Scientist: How does a small binder grip a site where greasy leucines and tryptophans lie beside positively charged lysines? The target is an orphan protein from Alteromonadales, possibly just one domain of it, and the starting design is a 71-residue minibinder.

Target: MVSINLKCTLFAPPEKVAAVLLEHAYLERFFNAQFSQLKPHNKGEMKGGAGAIRQVKTPLVAFNEQIIHASSNHICYRIMGDKPVENHQGDIYLTPIEYEGNTATALRYCIAFRPPWWMPDSLIKLLVKHDISQALKKLQHYFKRAQHDH

Starting binder: SLSEEEQIYILLMLFDEMLTQTKKEVKAAEEAGEEDEVEEDEKITVETVEKVQKEPRKLMAAVLKEIEANQ

In silico complex, binder last:
């Protein structure tokens, strides 16, 4: 079982952060993959929220992810169907904090999964952790620019 | 079609290439001096990537011997 935990501060309120992370077709801005939305959120859910399915295409593999839960404070998603790993779950926690009189977000990104027997845990942990860390840096840059006009 | 051993070998080659690219990105970030902060339990460094990269390379060598033995 691989477990990855990353934290960062984003200079935007949690509801704006959640909305951006649920713009599935535009996640390529942050993550090194192609994204497309296959199914929209369920009736009554926030845009891009619970029930939505996105396809993720990387140079190595393509797989689908379903949003299990989404709110301004928490996004949970899982890989569906045949997939590169077992028991995958991703959780993004968004907690409001105050920074210089403005609302910002303390983000905590938690990923857990079981790699296939032939894949070394340290290898896949490093690759996934690096990908997510790079995505969080891009997200941080995005909100620094956006806080001036958005 | 490709045998199971050949498929595993190709996947290991792709992982090795991904680790090489990761090493370049980590090195570039270290040289640029980043102001963005992402907290992680263990920081990824060039040395860390090189240590991990030994694993797929050992497996590729072993798998190649299996491919050759089955010819």

Colleague: All the structures and binding effects here are computed, not measured. The binder's first helix lies against the target's Leu60, Trp118, Met119, Leu123 and Leu127. A loop follows, pairing backbones with target Lys7 and offering acidic side chains to Lys129. The second helix covers target Leu123 and Leu126. Each design is compared with the best so far, the incumbent.

Scientist: Would you expect lysine in place of the binder's Glu37 to loosen its hold?

Colleague: No, the predicted hold is about the same. This loop glutamate only grazes the target's Lys7, Cys8 and Gln140, so there seems little to lose, even though the lysine brings a like charge near target Lys144. The starting design stays.

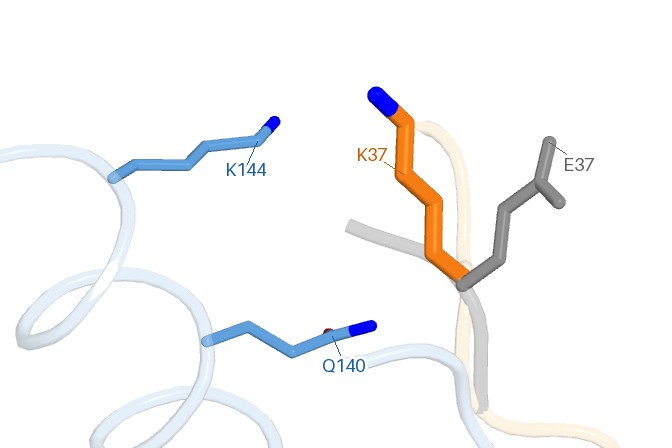
Lysine in place of Glu37 near target Gln140 and Lys144, with the old side chain gray, the new one orange and target residues blue. These views use one predicted model apiece and draw its polar contacts as dashes; the text follows the consensus of the predictions, so the two can differ.

Scientist: What does tryptophan in place of Phe15 do to complex formation?

Colleague: It is predicted to disfavour it. From the first helix, phenylalanine reaches the target's Leu60, Trp118, Met119, Leu123 and Leu127. Tryptophan gains Pro120 but gives up Leu60 and Leu127. Binder Ile44 also leaves target Leu126, and binder Glu55 loses its hydrogen bond to Ser122. The larger ring probably fits this hydrophobic patch poorly, and it is dropped.

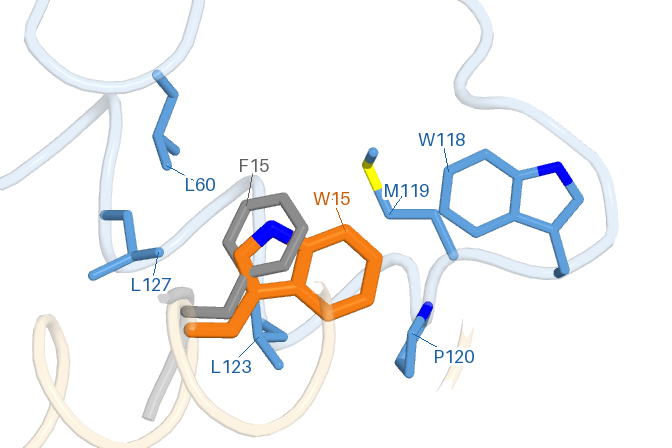
Tryptophan in place of Phe15, with target Leu60, Trp118, Met119, Pro120, Leu123 and Leu127.

Scientist: Do alanine in place of Val26 and serine in place of Asp41 compromise recognition?

Colleague: Yes, severely, in the prediction, so neither is kept. Val26, on the first helix, only brushes target His130, and alanine makes no lasting contact. Asp41, in the loop, forms a salt bridge with target Lys129, whereas serine merely skims Asn5. The lost charge pair is the likelier cause, but the substitutions come together.

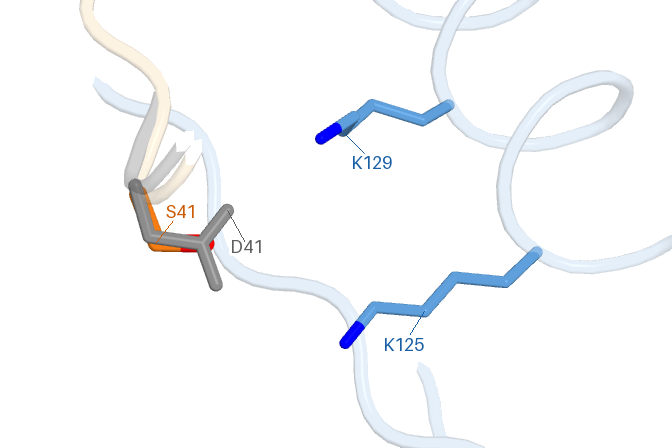
Serine in place of Asp41, with target Lys125 and Lys129.

Scientist: Does binding rise with aspartate in place of Glu39 and tyrosine in place of Asp41?

Colleague: No, predicted binding falls sharply, and the pair is discarded. Glu39 supplies the backbone hydrogen bond to target Lys7, and Asp41 the salt bridge to Lys129. The variant cannot be placed reliably on the target, so its contacts are unknown. Losing the charge at 41 again looks suspect, though the shorter side chain at 39 may contribute.

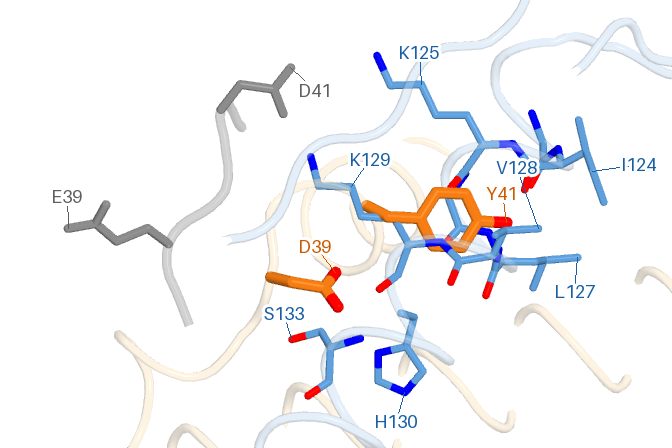
Tyrosine in place of Asp41 and aspartate in place of Glu39, laid onto the earlier design's pose beside target residues including Lys125, Lys129 and His130.

Scientist: Is glycine in place of Glu42 better, worse or the same?

Colleague: About the same in computed binding. This loop residue hydrogen-bonds to target Lys129 through its backbone, which glycine can do too. Binder Asp41 gains a bond to the backbone of target Asn5, while binder Glu40 lies less closely against Lys129 and Glu55 releases Ser122. The side chain appears dispensable, but the incumbent stands.

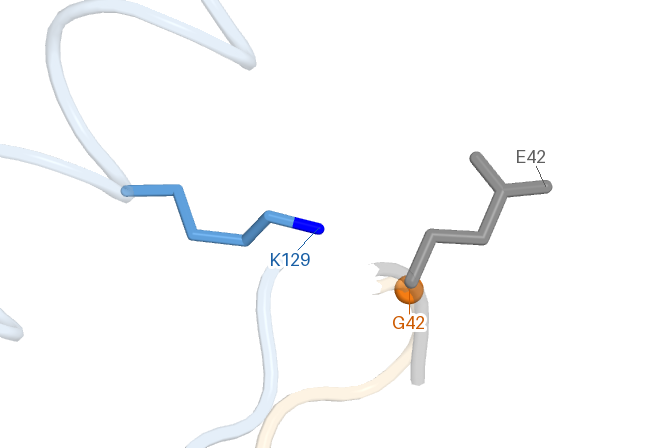
Glycine in place of Glu42, with target Lys129.

Scientist: Should glycine in place of Leu14 weaken the grip?

Colleague: No, the predicted grip tightens, making this the new incumbent. Leucine, on the first helix, rests against target Leu60, which glycine hardly reaches. The contacts don't explain the gain, especially as glycine usually destabilizes helices.

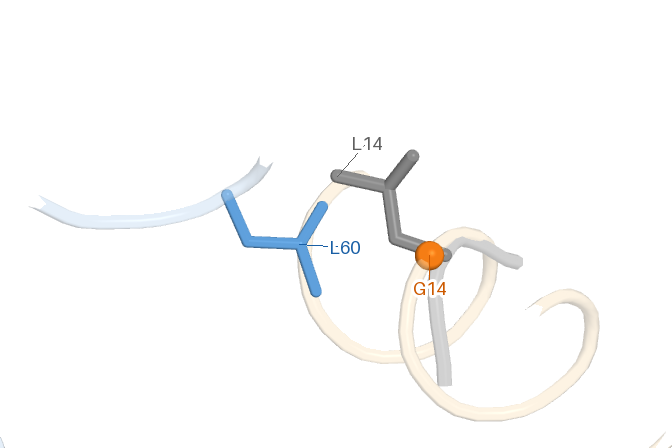
Glycine in place of Leu14, with target Leu60.

Scientist: How does the complex fare with arginine in place of Ile8 and methionine in place of Phe15?

Colleague: Its formation is predicted to be favoured, and both join Gly14 in the incumbent. Early in the first helix, arginine lies against target Trp117 and Trp118 as isoleucine does, and its positive charge may suit their aromatic rings. Methionine keeps target Leu60, Met119, Leu123 and Leu127, trading Trp118 for Ile124, while binder Leu11 gains Leu60. A flexible chain may fit this patch better than a rigid ring, which would agree with the tryptophan result, but neither substitution can take sole credit.

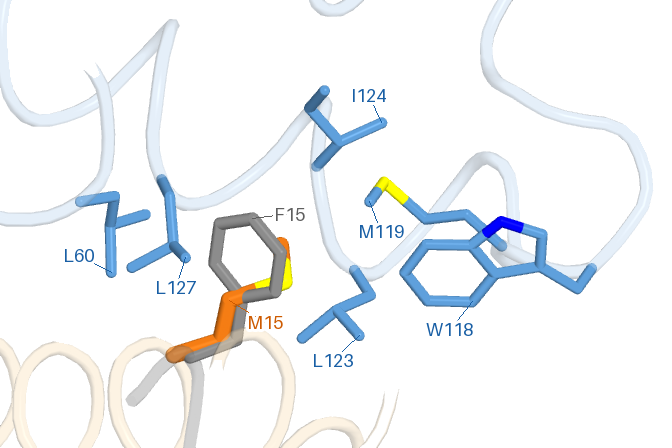
Methionine in place of Phe15, with target Leu60, Trp118, Met119, Leu123, Ile124 and Leu127.

Scientist: Does recognition suffer with arginine in place of both Glu37 and Lys43?

Colleague: No, modelled recognition is essentially unaffected, and the incumbent remains. Glu37 now has a backbone hydrogen bond with target Gln140, and arginine instead sets a like charge near Lys144. Loop position 43 has no stable contact either way. Binder Glu40 gains target Leu6 as Ile44 loses Leu126, changes that may offset each other.

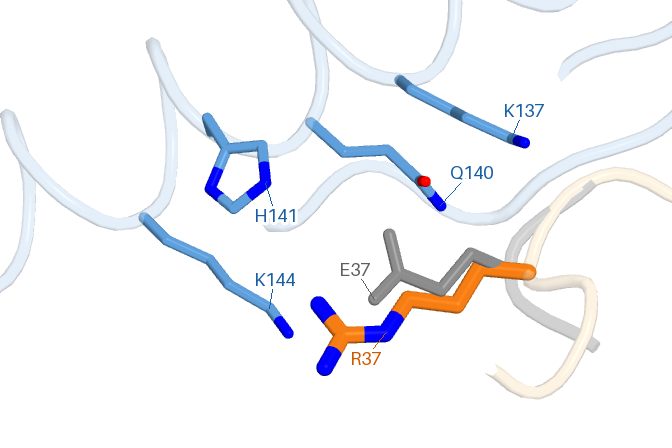
Arginine in place of Glu37, with target Lys137, Gln140, His141 and Lys144.

Scientist: Does binding increase with phenylalanine in place of Arg8 and glutamine in place of Pro56?

Colleague: No, it is predicted to fall, so both are dropped. Arginine touches target Trp117 and Trp118, but phenylalanine only Trp118. Pro56, in the second helix, sits against target Leu123, which glutamine scarcely meets. Binder Leu11, Leu12 and Met15 also lose target Leu60, Trp118 and Ile124, respectively. The hydrophobic face seems to loosen, and either substitution could be responsible.

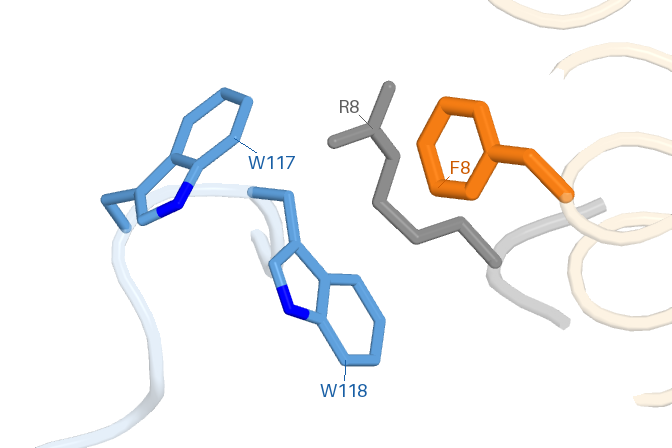
Phenylalanine in place of Arg8, with target Trp117 and Trp118.

Scientist: How does glutamate in place of Ala29 compare with the incumbent?

Colleague: Predicted binding is about level, so it is not kept. Alanine, late in the first helix, has no regular target partner. Glutamate adds a hydrogen bond to target Gln134 and a salt bridge to Lys137. These may gain little because the same groups must give up contact with water.

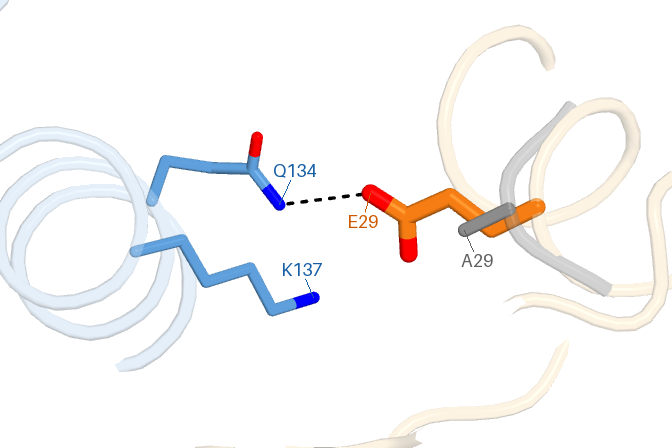
Glutamate in place of Ala29, with target Gln134 and Lys137.

Scientist: Would alanine in place of Glu17 and isoleucine in place of Val52 loosen the hold?

Colleague: No, the computed hold hardly changes, and neither is adopted. Position 17, on the first helix, stays clear of the target. On the second helix, isoleucine keeps valine's contacts with target Leu123 and Leu126 and adds Ser122, apparently too little to matter.

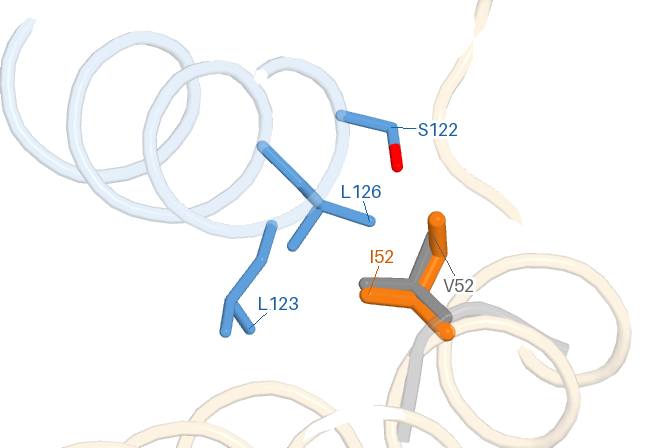
Isoleucine in place of Val52, with target Ser122, Leu123 and Leu126.

Scientist: What is the effect on complex formation of alanine in place of Glu25?

Colleague: It is predicted to be largely unaffected, leaving the incumbent in place. The first helix loses a hydrogen bond to target His130, which alanine only grazes. Binder Arg8 also slips off target Trp117, and Ile44 off Leu126. That hydrogen bond seems to be worth little.

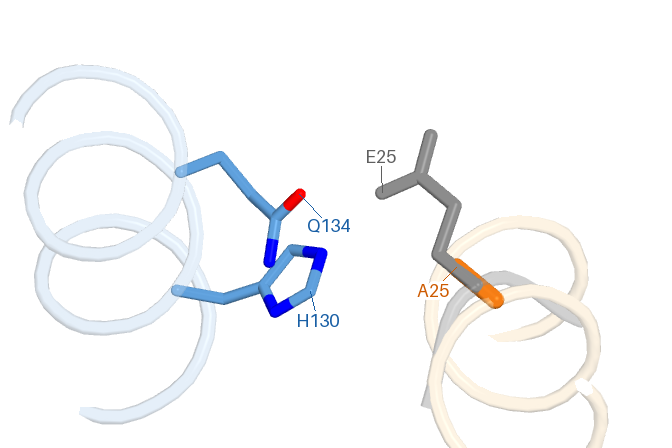
Alanine in place of Glu25, with target His130 and Gln134.

Scientist: Do tyrosine in place of Lys23 and methionine in place of Glu40 compromise recognition?

Colleague: No, predicted recognition improves, and both enter the incumbent. Position 23, on the first helix, has no persistent target contact before or after. In the loop, methionine gives up glutamate's salt bridge to target Lys129 but still lies along that residue and reaches Leu6. Binder Glu39 settles against target Lys7, while Val52 loses Leu126. Nonpolar contact may be worth more than charge at 40, though an indirect effect of the tyrosine cannot be excluded.

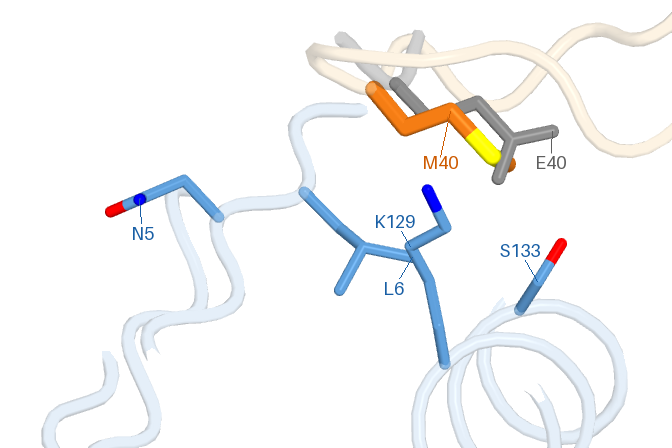
Methionine in place of Glu40, with target Asn5, Leu6, Lys129 and Ser133.

Scientist: Does binding rise with alanine in place of Thr22 and glutamate in place of Ala29?

Colleague: No, it stays roughly flat in the prediction, and the incumbent holds. On the first helix, alanine meets target His130 as threonine does, suggesting the hydroxyl is unnecessary. Glu29 again bonds with target Gln134 and Lys137, while binder Leu19 loses Leu123.

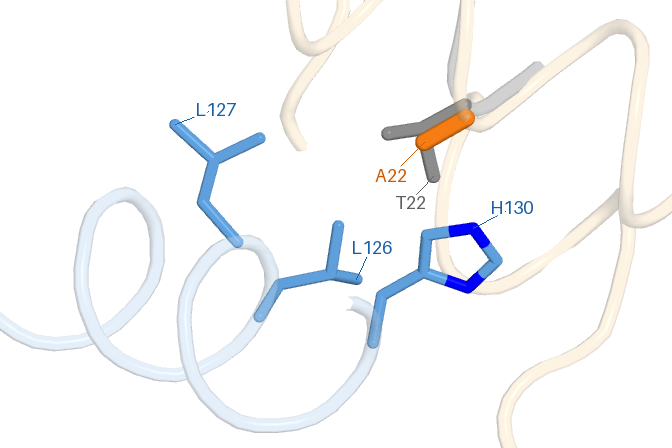
Alanine in place of Thr22, with target Leu126, Leu127 and His130.

Scientist: Is the design with alanine in place of Lys24 and glutamate in place of Ala29 better, worse or the same?

Colleague: Predicted to be about the same, so neither carries forward. Neither residue at 24, on the first helix, engages the target. Glu29 makes the same hydrogen bond and salt bridge, again without evident benefit.

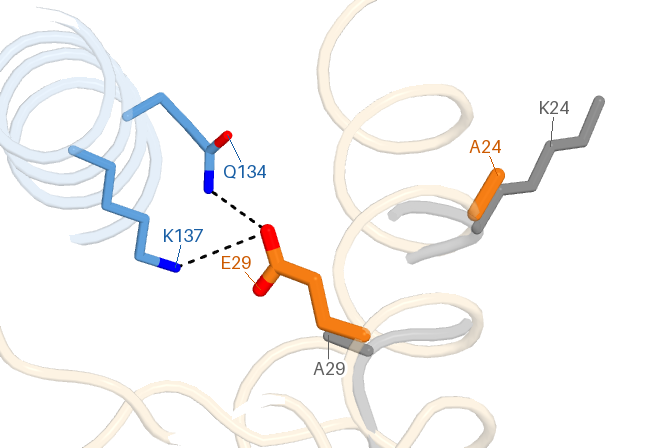
Glutamate in place of Ala29 and alanine in place of Lys24, with target Gln134 and Lys137.

Scientist: Would lysine in place of Glu37 loosen the present incumbent's hold?

Colleague: No, the expected hold is much the same, and glutamate stays. It now forms a salt bridge with target Lys144. Lysine replaces that with a like-charge approach and a backbone hydrogen bond with target Gln140. Charge seems to matter little at this edge of the site.

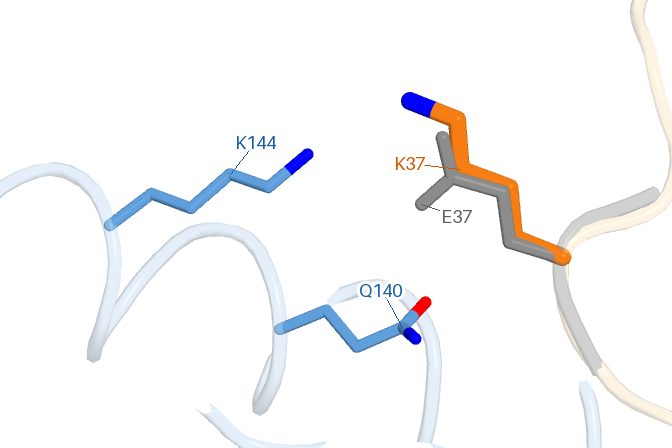
Lysine in place of Glu37, with target Gln140 and Lys144.

Scientist: Which design is best overall?

Colleague: The one carrying Arg8, Gly14, Met15, Tyr23 and Met40. It is predicted to bind far better than the start, with a confidently modelled interface.

Final binder: SLSEEEQRYILLMGMDEMLTQTYKEVKAAEEAGEEDEVEMDEKITVETVEKVQKEPRKLMAAVLKEIEANQ

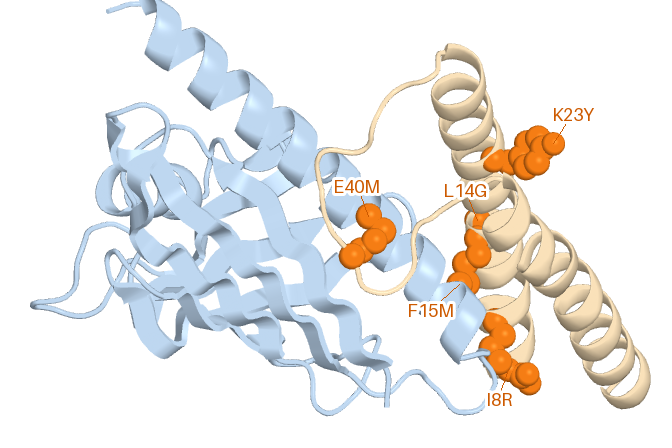
The whole final complex, with the target pale blue, the binder pale orange and side chains that differ from the start as orange spheres.

Scientist: What does this target want from a binder?

Colleague: The predictions favour a hydrophobic helical face, with binder Leu11, Leu12, Met15, Met18 and Leu19 covering target Leu60, Trp118, Met119, Leu123, Ile124 and Leu127. They favour glycine over leucine at 14 and, as a pair, flexible methionine at 15 with arginine at 8 beside the target's tryptophans. On the second helix, Val49, Pro56 and Leu59 add nonpolar contact with target Leu126, Leu123 and Pro120.

In the binder's loop, the favoured arrangement has Val38 against target Leu6 and Leu136, backbone hydrogen bonds from 39 and 42, methionine at 40 (seen only together with Tyr23), and Asp41 bridging to target Lys125 and Lys129. Polar side-chain contacts from binder positions 25, 29 and 37 make little predicted difference. The predictions argue against tryptophan at 15, against combining phenylalanine at 8 with glutamine at 56, and most strongly against the paired substitutions that remove Asp41.